Minibinder edits against a Mycobacteroides DUF7882 protein

The binder covers a mixed surface of the Mycobacteroides DUF7882 domain-containing protein, where nonpolar side chains on helices and strands lie beside charged residues and loops. The 91-residue binder meets it with two helices. All structures and binding outcomes here are computed predictions, not measurements.

Target sequence: MGQLIYAGSSYDISDLGLVALDALTRRAFSEGKSFTLILRGASEEGDVVARSLWMSPHVPLQFLYEGYETIQIPRAAFAEMYKSVIDTGIHLLGDGPLPYEFTGERPGGDSD

Starting binder, the first lead: GSKLFLGLFALEFILEKLVRVLKKENGMSAREAFREAHRQLIKYLPEINLSEIAYVEFDPKTNTFELYNKDGEKLMTFKIVDGKLRMTKNQ

Folding the sequences together gives this model.
Amino acid sequence: MGQLIYAGSSYDISDLGLVALDALTRRAFSEGKSFTLILRGASEEGDVVARSLWMSPHVPLQFLYEGYETIQIPRAAFAEMYKSVIDTGIHLLGDGPLPYEFTGERPGGDSD
Amino acid sequence: GSKLFLGLFALEFILEKLVRVLKKENGMSAREAFREAHRQLIKYLPEINLSEIAYVEFDPKTNTFELYNKDGEKLMTFKIVDGKLRMTKNQ
């Protein structure tokens, strides 16, 4: 499983999801376009069921692949995908940090 | 749409269902379940031609996923049994 580093947070996303997001981000940001990323959490833990991230070309990001597999997306097929998702957003399975996390020696370690 | 793109969505669907099983049946946290589900699925990826996958049919009673090409021919079957993902290829 890989990670997206965005706006100071790390999000757990499958390598498959990251390949699609990486390609979409590269095309959108090269055109100066922002778009919505919806990360659907796999858990009811912490009451977070989905995160909506505004992906902006002005925010530095990193795609960290754990077990990267070379997945080839034909250019014409990607162009069709891009048109279908750039205005409605891309939806992926992914987890992020809890709404609050203090890095000190707090009992429990997590926050609502 | 792209055949590669449809194959990616089909695998994301399987991943989501496996995560739910691991959380509910194996008592895993969301993060643990997601990491474990990904680990189980990714090991099959070298055996999968994503561009051939056109759609998936899911049977929630048996946690069985049948993946088909554009001509309606079954390519492979995934099944979740006791928190384990198993794949069988038909060709």

The first mutant edits helix 1, with proline in place of Glu12, methionine in place of Leu15, leucine in place of Glu16 and threonine in place of Lys23. The old residues touch target Ser14, Arg40, Ala42, Ser43 and Leu93. All told, it is predicted to bind far more weakly. No reliable complex emerges; proline may distort the helix, and leucine cannot keep Glu16's salt bridge to target Arg40.

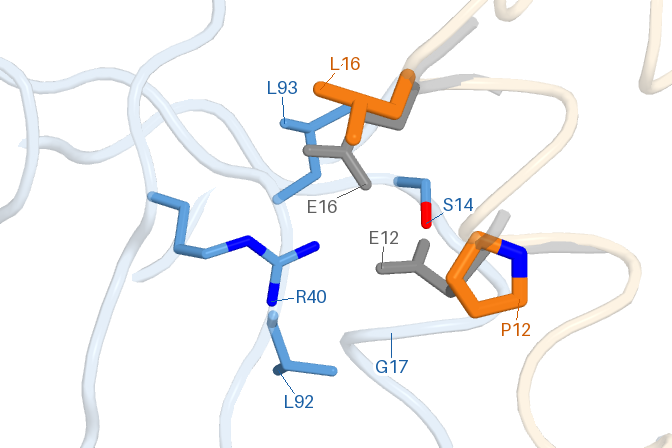
Pro12 and Leu16 overlaid on the earlier pose near target Ser14 and Arg40, with old side chains gray, new ones orange and target residues blue. Each close-up shows one of several predicted models, with close polar atoms joined by dashes; the description keeps to bonds found in a majority of the models.

Next come alanine in place of Glu16, the partner of target Arg40, and phenylalanine in place of Leu45, which meets target Leu16 from helix 2. Against the current lead, this mutant loses heavily on predicted affinity. Its placement is uncertain, and either lost charge or added bulk could be responsible.

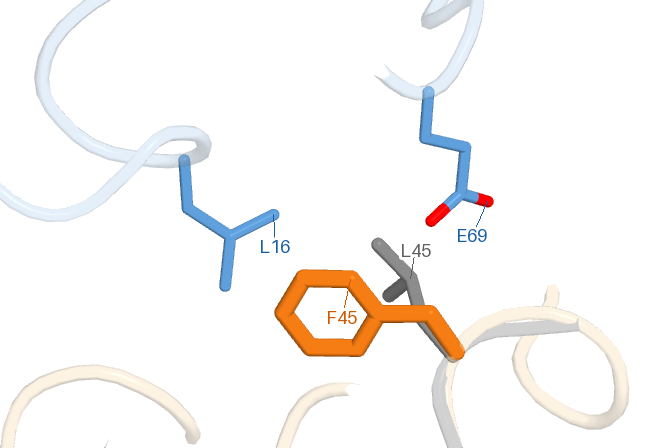
Phenylalanine in place of Leu45, overlaid on the earlier pose near target Leu16 and Glu69.

Another mutant has phenylalanine in place of Leu8, which touches target Leu16 from helix 1, and asparagine in place of His38, which hydrogen-bonds from helix 2 to the target backbone at Met1 and Asp15. Introduced into the current lead, the pair produces a large predicted gain in binding and is kept. Phe8 reaches target Leu16, Gly17, Ala20, Met81 and Leu92, while Asn38 keeps the bond to target Asp15 and adds one to Glu66. Nonpolar packing, a better polar fit or both may contribute.

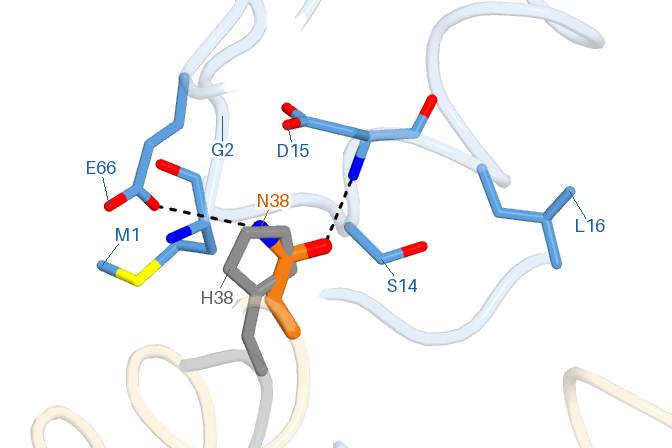
Asparagine in place of His38, beside target Met1, Asp15 and Glu66.

The next mutant carries asparagine in place of Phe13, leucine in place of Ala30, glutamine in place of Arg35 and alanine in place of Asn38. Phe13 has no lasting contact, Ala30 grazes target Ser43, and the others touch target Met1. Predicted affinity is severely compromised. The binder finds no dependable position, plausibly because alanine lacks Asn38's hydrogen-bonding amide.

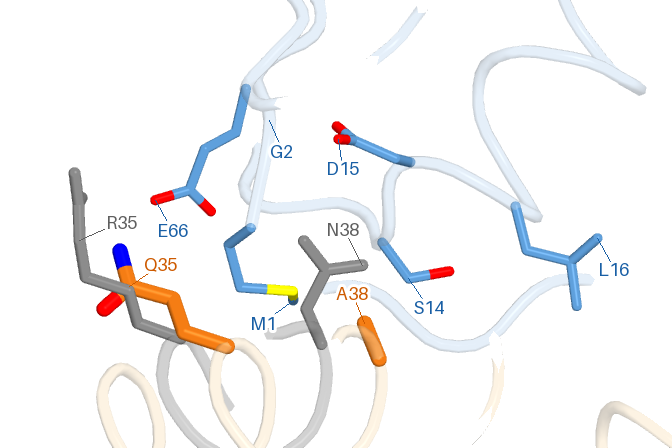
Alanine in place of Asn38 and glutamine in place of Arg35, near target Met1 and Asp15.

Tyrosine in place of Glu16 is paired with tyrosine in place of Leu41. The glutamate contacts target Arg40 and Leu93, and the leucine brushes target Leu16. Overall, modelled binding is much weaker. The tyrosines rest against those same target leucines, but the salt bridge is gone, suggesting that packing cannot substitute for it.

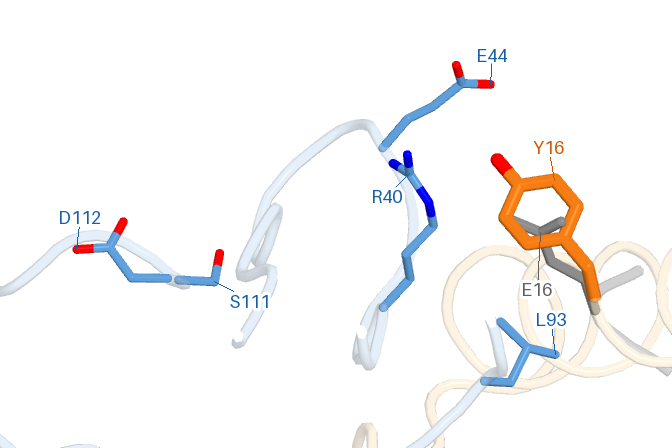
Tyrosine in place of Glu16, near target Arg40 and Leu93.

Arginine in place of Phe8, at the nonpolar patch around target Leu16, comes with aspartate in place of Pro46, which skims target Thr70. The mutant loses to the current lead by a wide margin in predicted affinity. Its contacts cannot be trusted, but burying a charge in that patch is a likely cost.

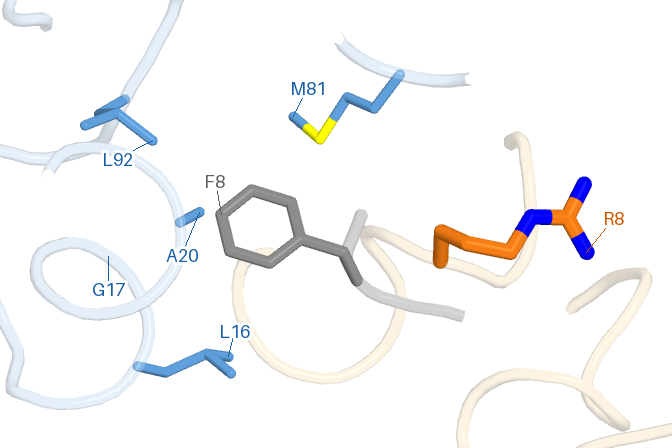
Arginine in place of Phe8, overlaid on the earlier pose near target Leu16 and Met81.

Next are tryptophan in place of Glu16, glutamate in place of Arg20, arginine in place of Lys24 and threonine in place of Pro46. The first two originals form salt bridges with target Arg40 and Glu44, respectively; the others make little or no contact. These edits produce a large loss in computed binding. No clear pose results, perhaps because both bridges go and Glu20 faces a like charge.

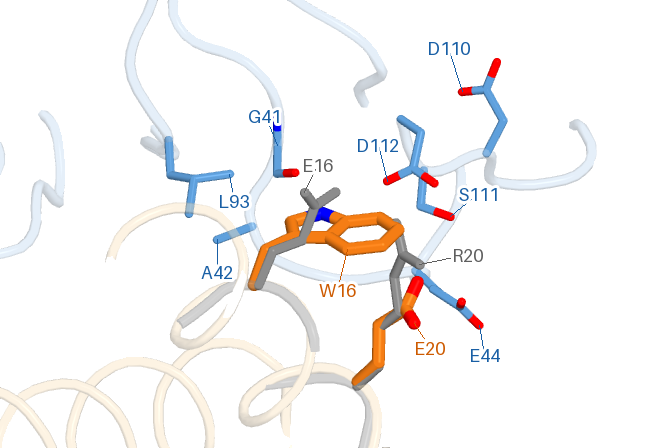
The new Trp16 and Glu20, overlaid on the earlier pose near target Glu44 and Leu93.

Another mutant has alanine in place of Leu11, aspartate in place of Glu12, asparagine in place of Phe34 and tyrosine in place of Leu45. Phe34, on helix 2, lies among target Met1, Ile13, Leu93 and their neighbours; the others touch target Leu16, Leu93 and Ile71, respectively. Expected affinity is badly compromised. The complex is poorly defined, and removing the broadly packed ring is one plausible cause.

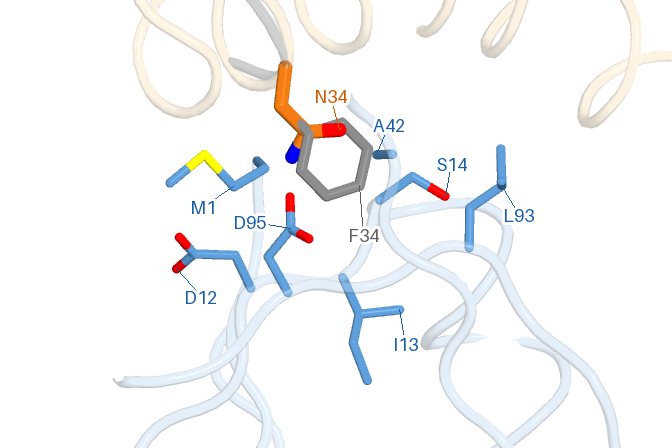
Asparagine in place of Phe34, overlaid on the earlier pose near target Met1, Ile13 and Leu93.

Isoleucine in place of both Phe34 and Asn38 changes two residues that touch target Met1 and Ser14. All told, this mutant is predicted to bind far more weakly. It has no convincing pose; isoleucine probably reproduces neither the ring's reach nor the amide's hydrogen bonds.

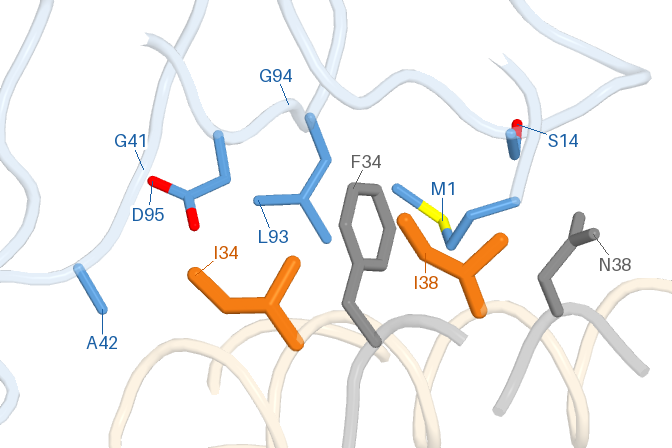
Isoleucine in place of Phe34 and Asn38, near target Met1, Ser14 and Leu93.

The next mutant has leucine in place of Phe5, threonine in place of Val19, lysine in place of Arg20 and valine in place of Ile42. In order, the originals touch target Met81 and Val85; Ala42; Glu44; and Asp15 and Gly67. Against the current lead, it wins on predicted affinity and takes over. Most contacts persist, although Lys20 touches target Glu44 without a salt bridge. Binder Ser2 and Leu4 now reach target Met81, so the start of helix 1 may sit better, though no single edit can be credited.

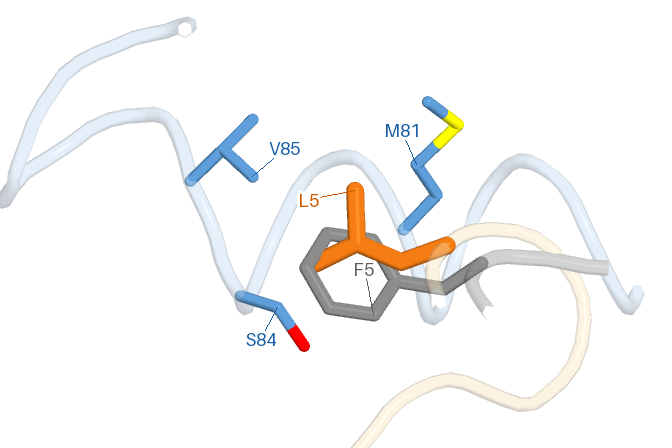
Leucine in place of Phe5, beside target Met81 and Val85.

Tryptophan in place of Phe34 is tried with glutamine in place of Arg35. Both originals touch target Met1, and Arg35 now pairs with target Glu66. Introduced into the current lead, the edits produce a steep predicted loss in binding. Placement is unreliable; the larger ring may not fit, and glutamine cannot form the salt bridge.

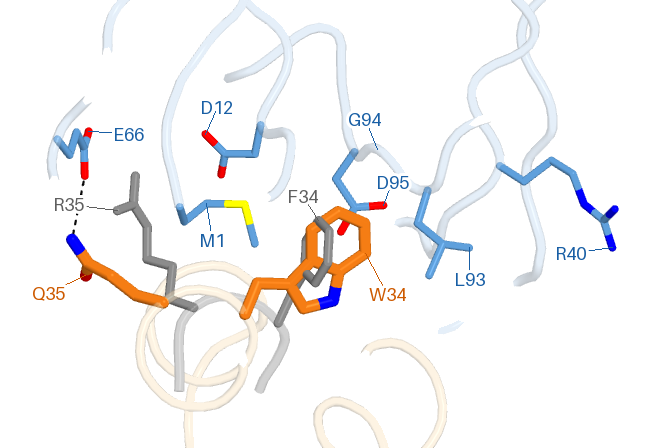
The new Trp34 and Gln35, near target Met1, Glu66 and Leu93.

Then come threonine in place of Lys23, leucine in place of Ala30, serine in place of Arg31 and serine in place of Asn38. The first two originals graze target Ser43, Arg31 pairs with target Asp12, and Asn38 hydrogen-bonds to target Asp15. Modelled affinity is greatly compromised. No trustworthy complex appears, possibly because the serines are too short to keep those polar links.

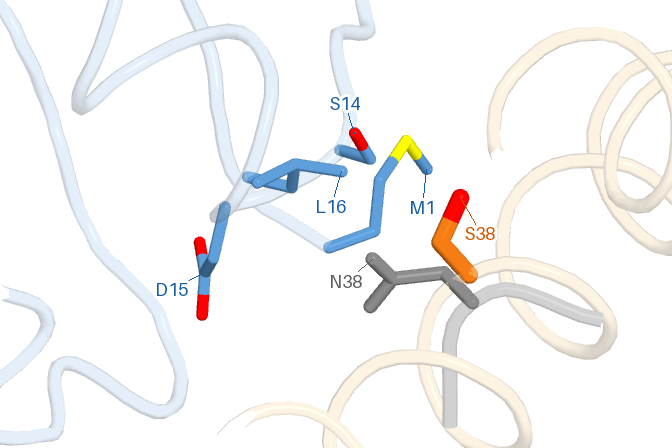
Serine in place of Asn38, near target Ser14 and Asp15.

Isoleucine in place of Phe8 and histidine in place of Leu11 alter two helix 1 residues resting on target Leu16. Taken together, they are predicted to strengthen binding, and both carry forward. Ile8 only brushes the nonpolar patch, while His11 keeps the contact with target Leu16, joined now by binder Leu45 and Leu50. The smaller side chain may let its neighbours close in, but the contacts do not fully explain the gain.

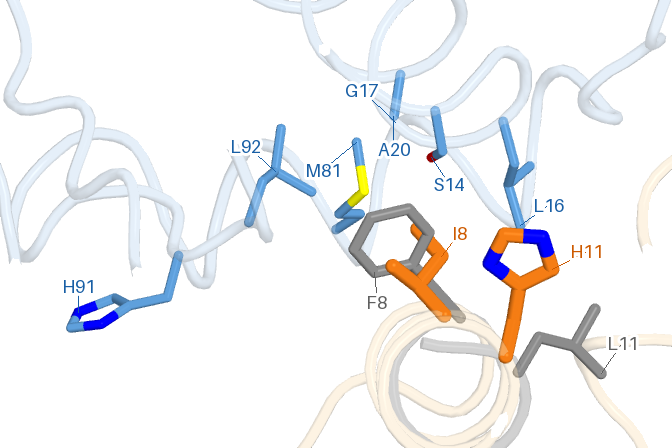
The new Ile8 and His11, near target Leu16, Met81 and Leu92.

Tyrosine in place of Leu5, which touches target Met81 and Val85, accompanies valine in place of Ile8, which skims the adjoining patch. Against the current lead, this mutant loses on predicted affinity. Tyr5 no longer meets target Val85, and Val8 misses target Ala20 and Met81, suggesting that nonpolar coverage becomes too thin.

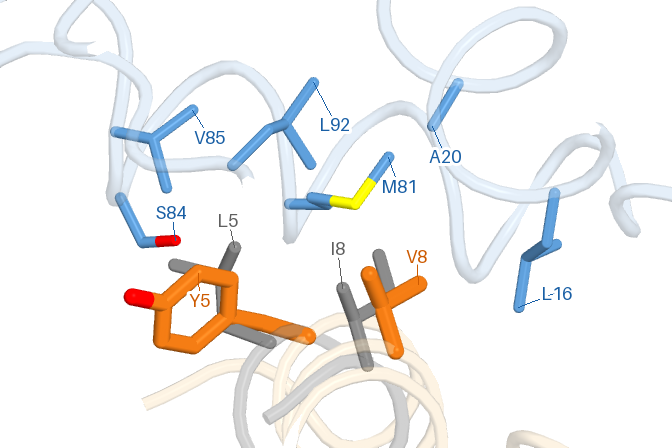
The new Tyr5 and Val8, near target Ala20, Met81 and Val85.

Next are isoleucine in place of Leu4, which touches target Ala77 and Met81, and leucine in place of Arg35, which contacts target Met1 and Glu66. In the current lead, they produce a large loss in computed binding. The pose is uncertain, and losing Arg35's salt bridge may contribute.

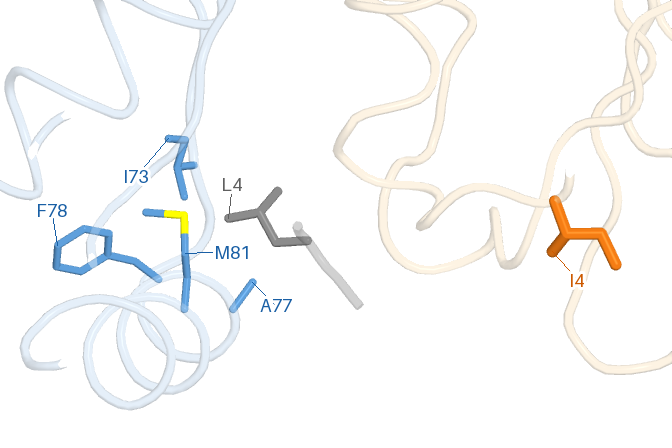
Isoleucine in place of Leu4, overlaid on the earlier pose near target Ala77 and Met81.

Another mutant carries isoleucine in place of Thr19, tryptophan in place of Lys23, lysine in place of Arg31 and histidine in place of Pro46. Thr19 and Lys23 contact target Ser43, Arg31 pairs with target Asp12, and Pro46 has no stable partner. Predicted affinity is sharply compromised. Ile19 grazes target Leu93, Trp23 lies against target Ala42 and Gly46, and Lys31 touches target Asp95. This packing apparently cannot repay a lost backbone hydrogen bond and salt bridge.

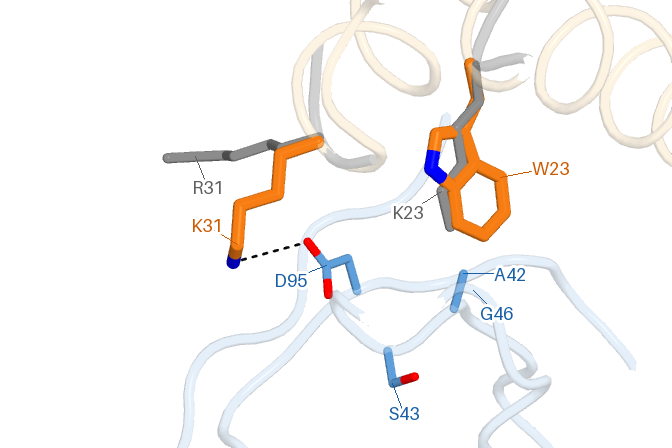
The new Trp23 and Lys31 near target Ala42, Gly46 and Asp95, with the old binder overlaid on the new pose.

The best design overall carries Leu5, Ile8, His11, Thr19, Lys20, Asn38 and Val42. It has a confidently modelled interface and is predicted to bind far better than the start.

Final binder: GSKLLLGIFAHEFILEKLTKVLKKENGMSAREAFREANRQLVKYLPEINLSEIAYVEFDPKTNTFELYNKDGEKLMTFKIVDGKLRMTKNQ

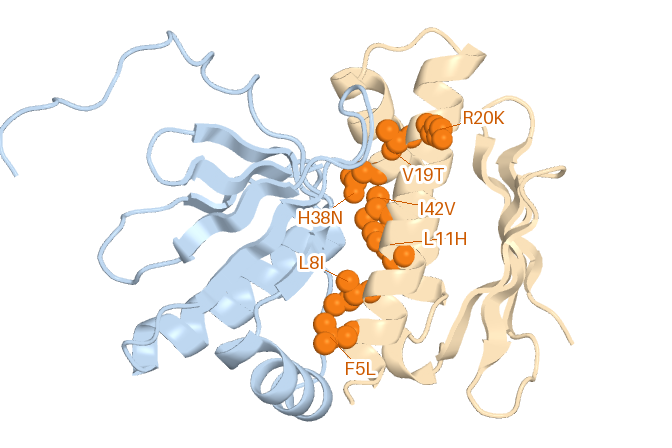
The final complex, with the target pale blue, the binder pale orange and side chains changed from the start as orange spheres.

The predictions favor medium-sized aliphatic side chains at binder positions 4, 5 and 8 around target Met81, with His11, Leu45 and Leu50 around target Leu16. They favor phenylalanine at 34, among target Met1, Ile13 and Leu93, and asparagine at 38 for hydrogen bonds to target Asp15. Binder Glu12 and Lys23 bond to the target backbone, while Glu16, Arg31 and Arg35 pair with target Arg40, Asp12 and Glu66, respectively. Because every mutant combines edits, these preferences are inferences. On that footing, the predictions argue against removing those salt bridges, resizing Phe34, replacing Asn38, putting a charge at position 8 or placing proline within helix 1.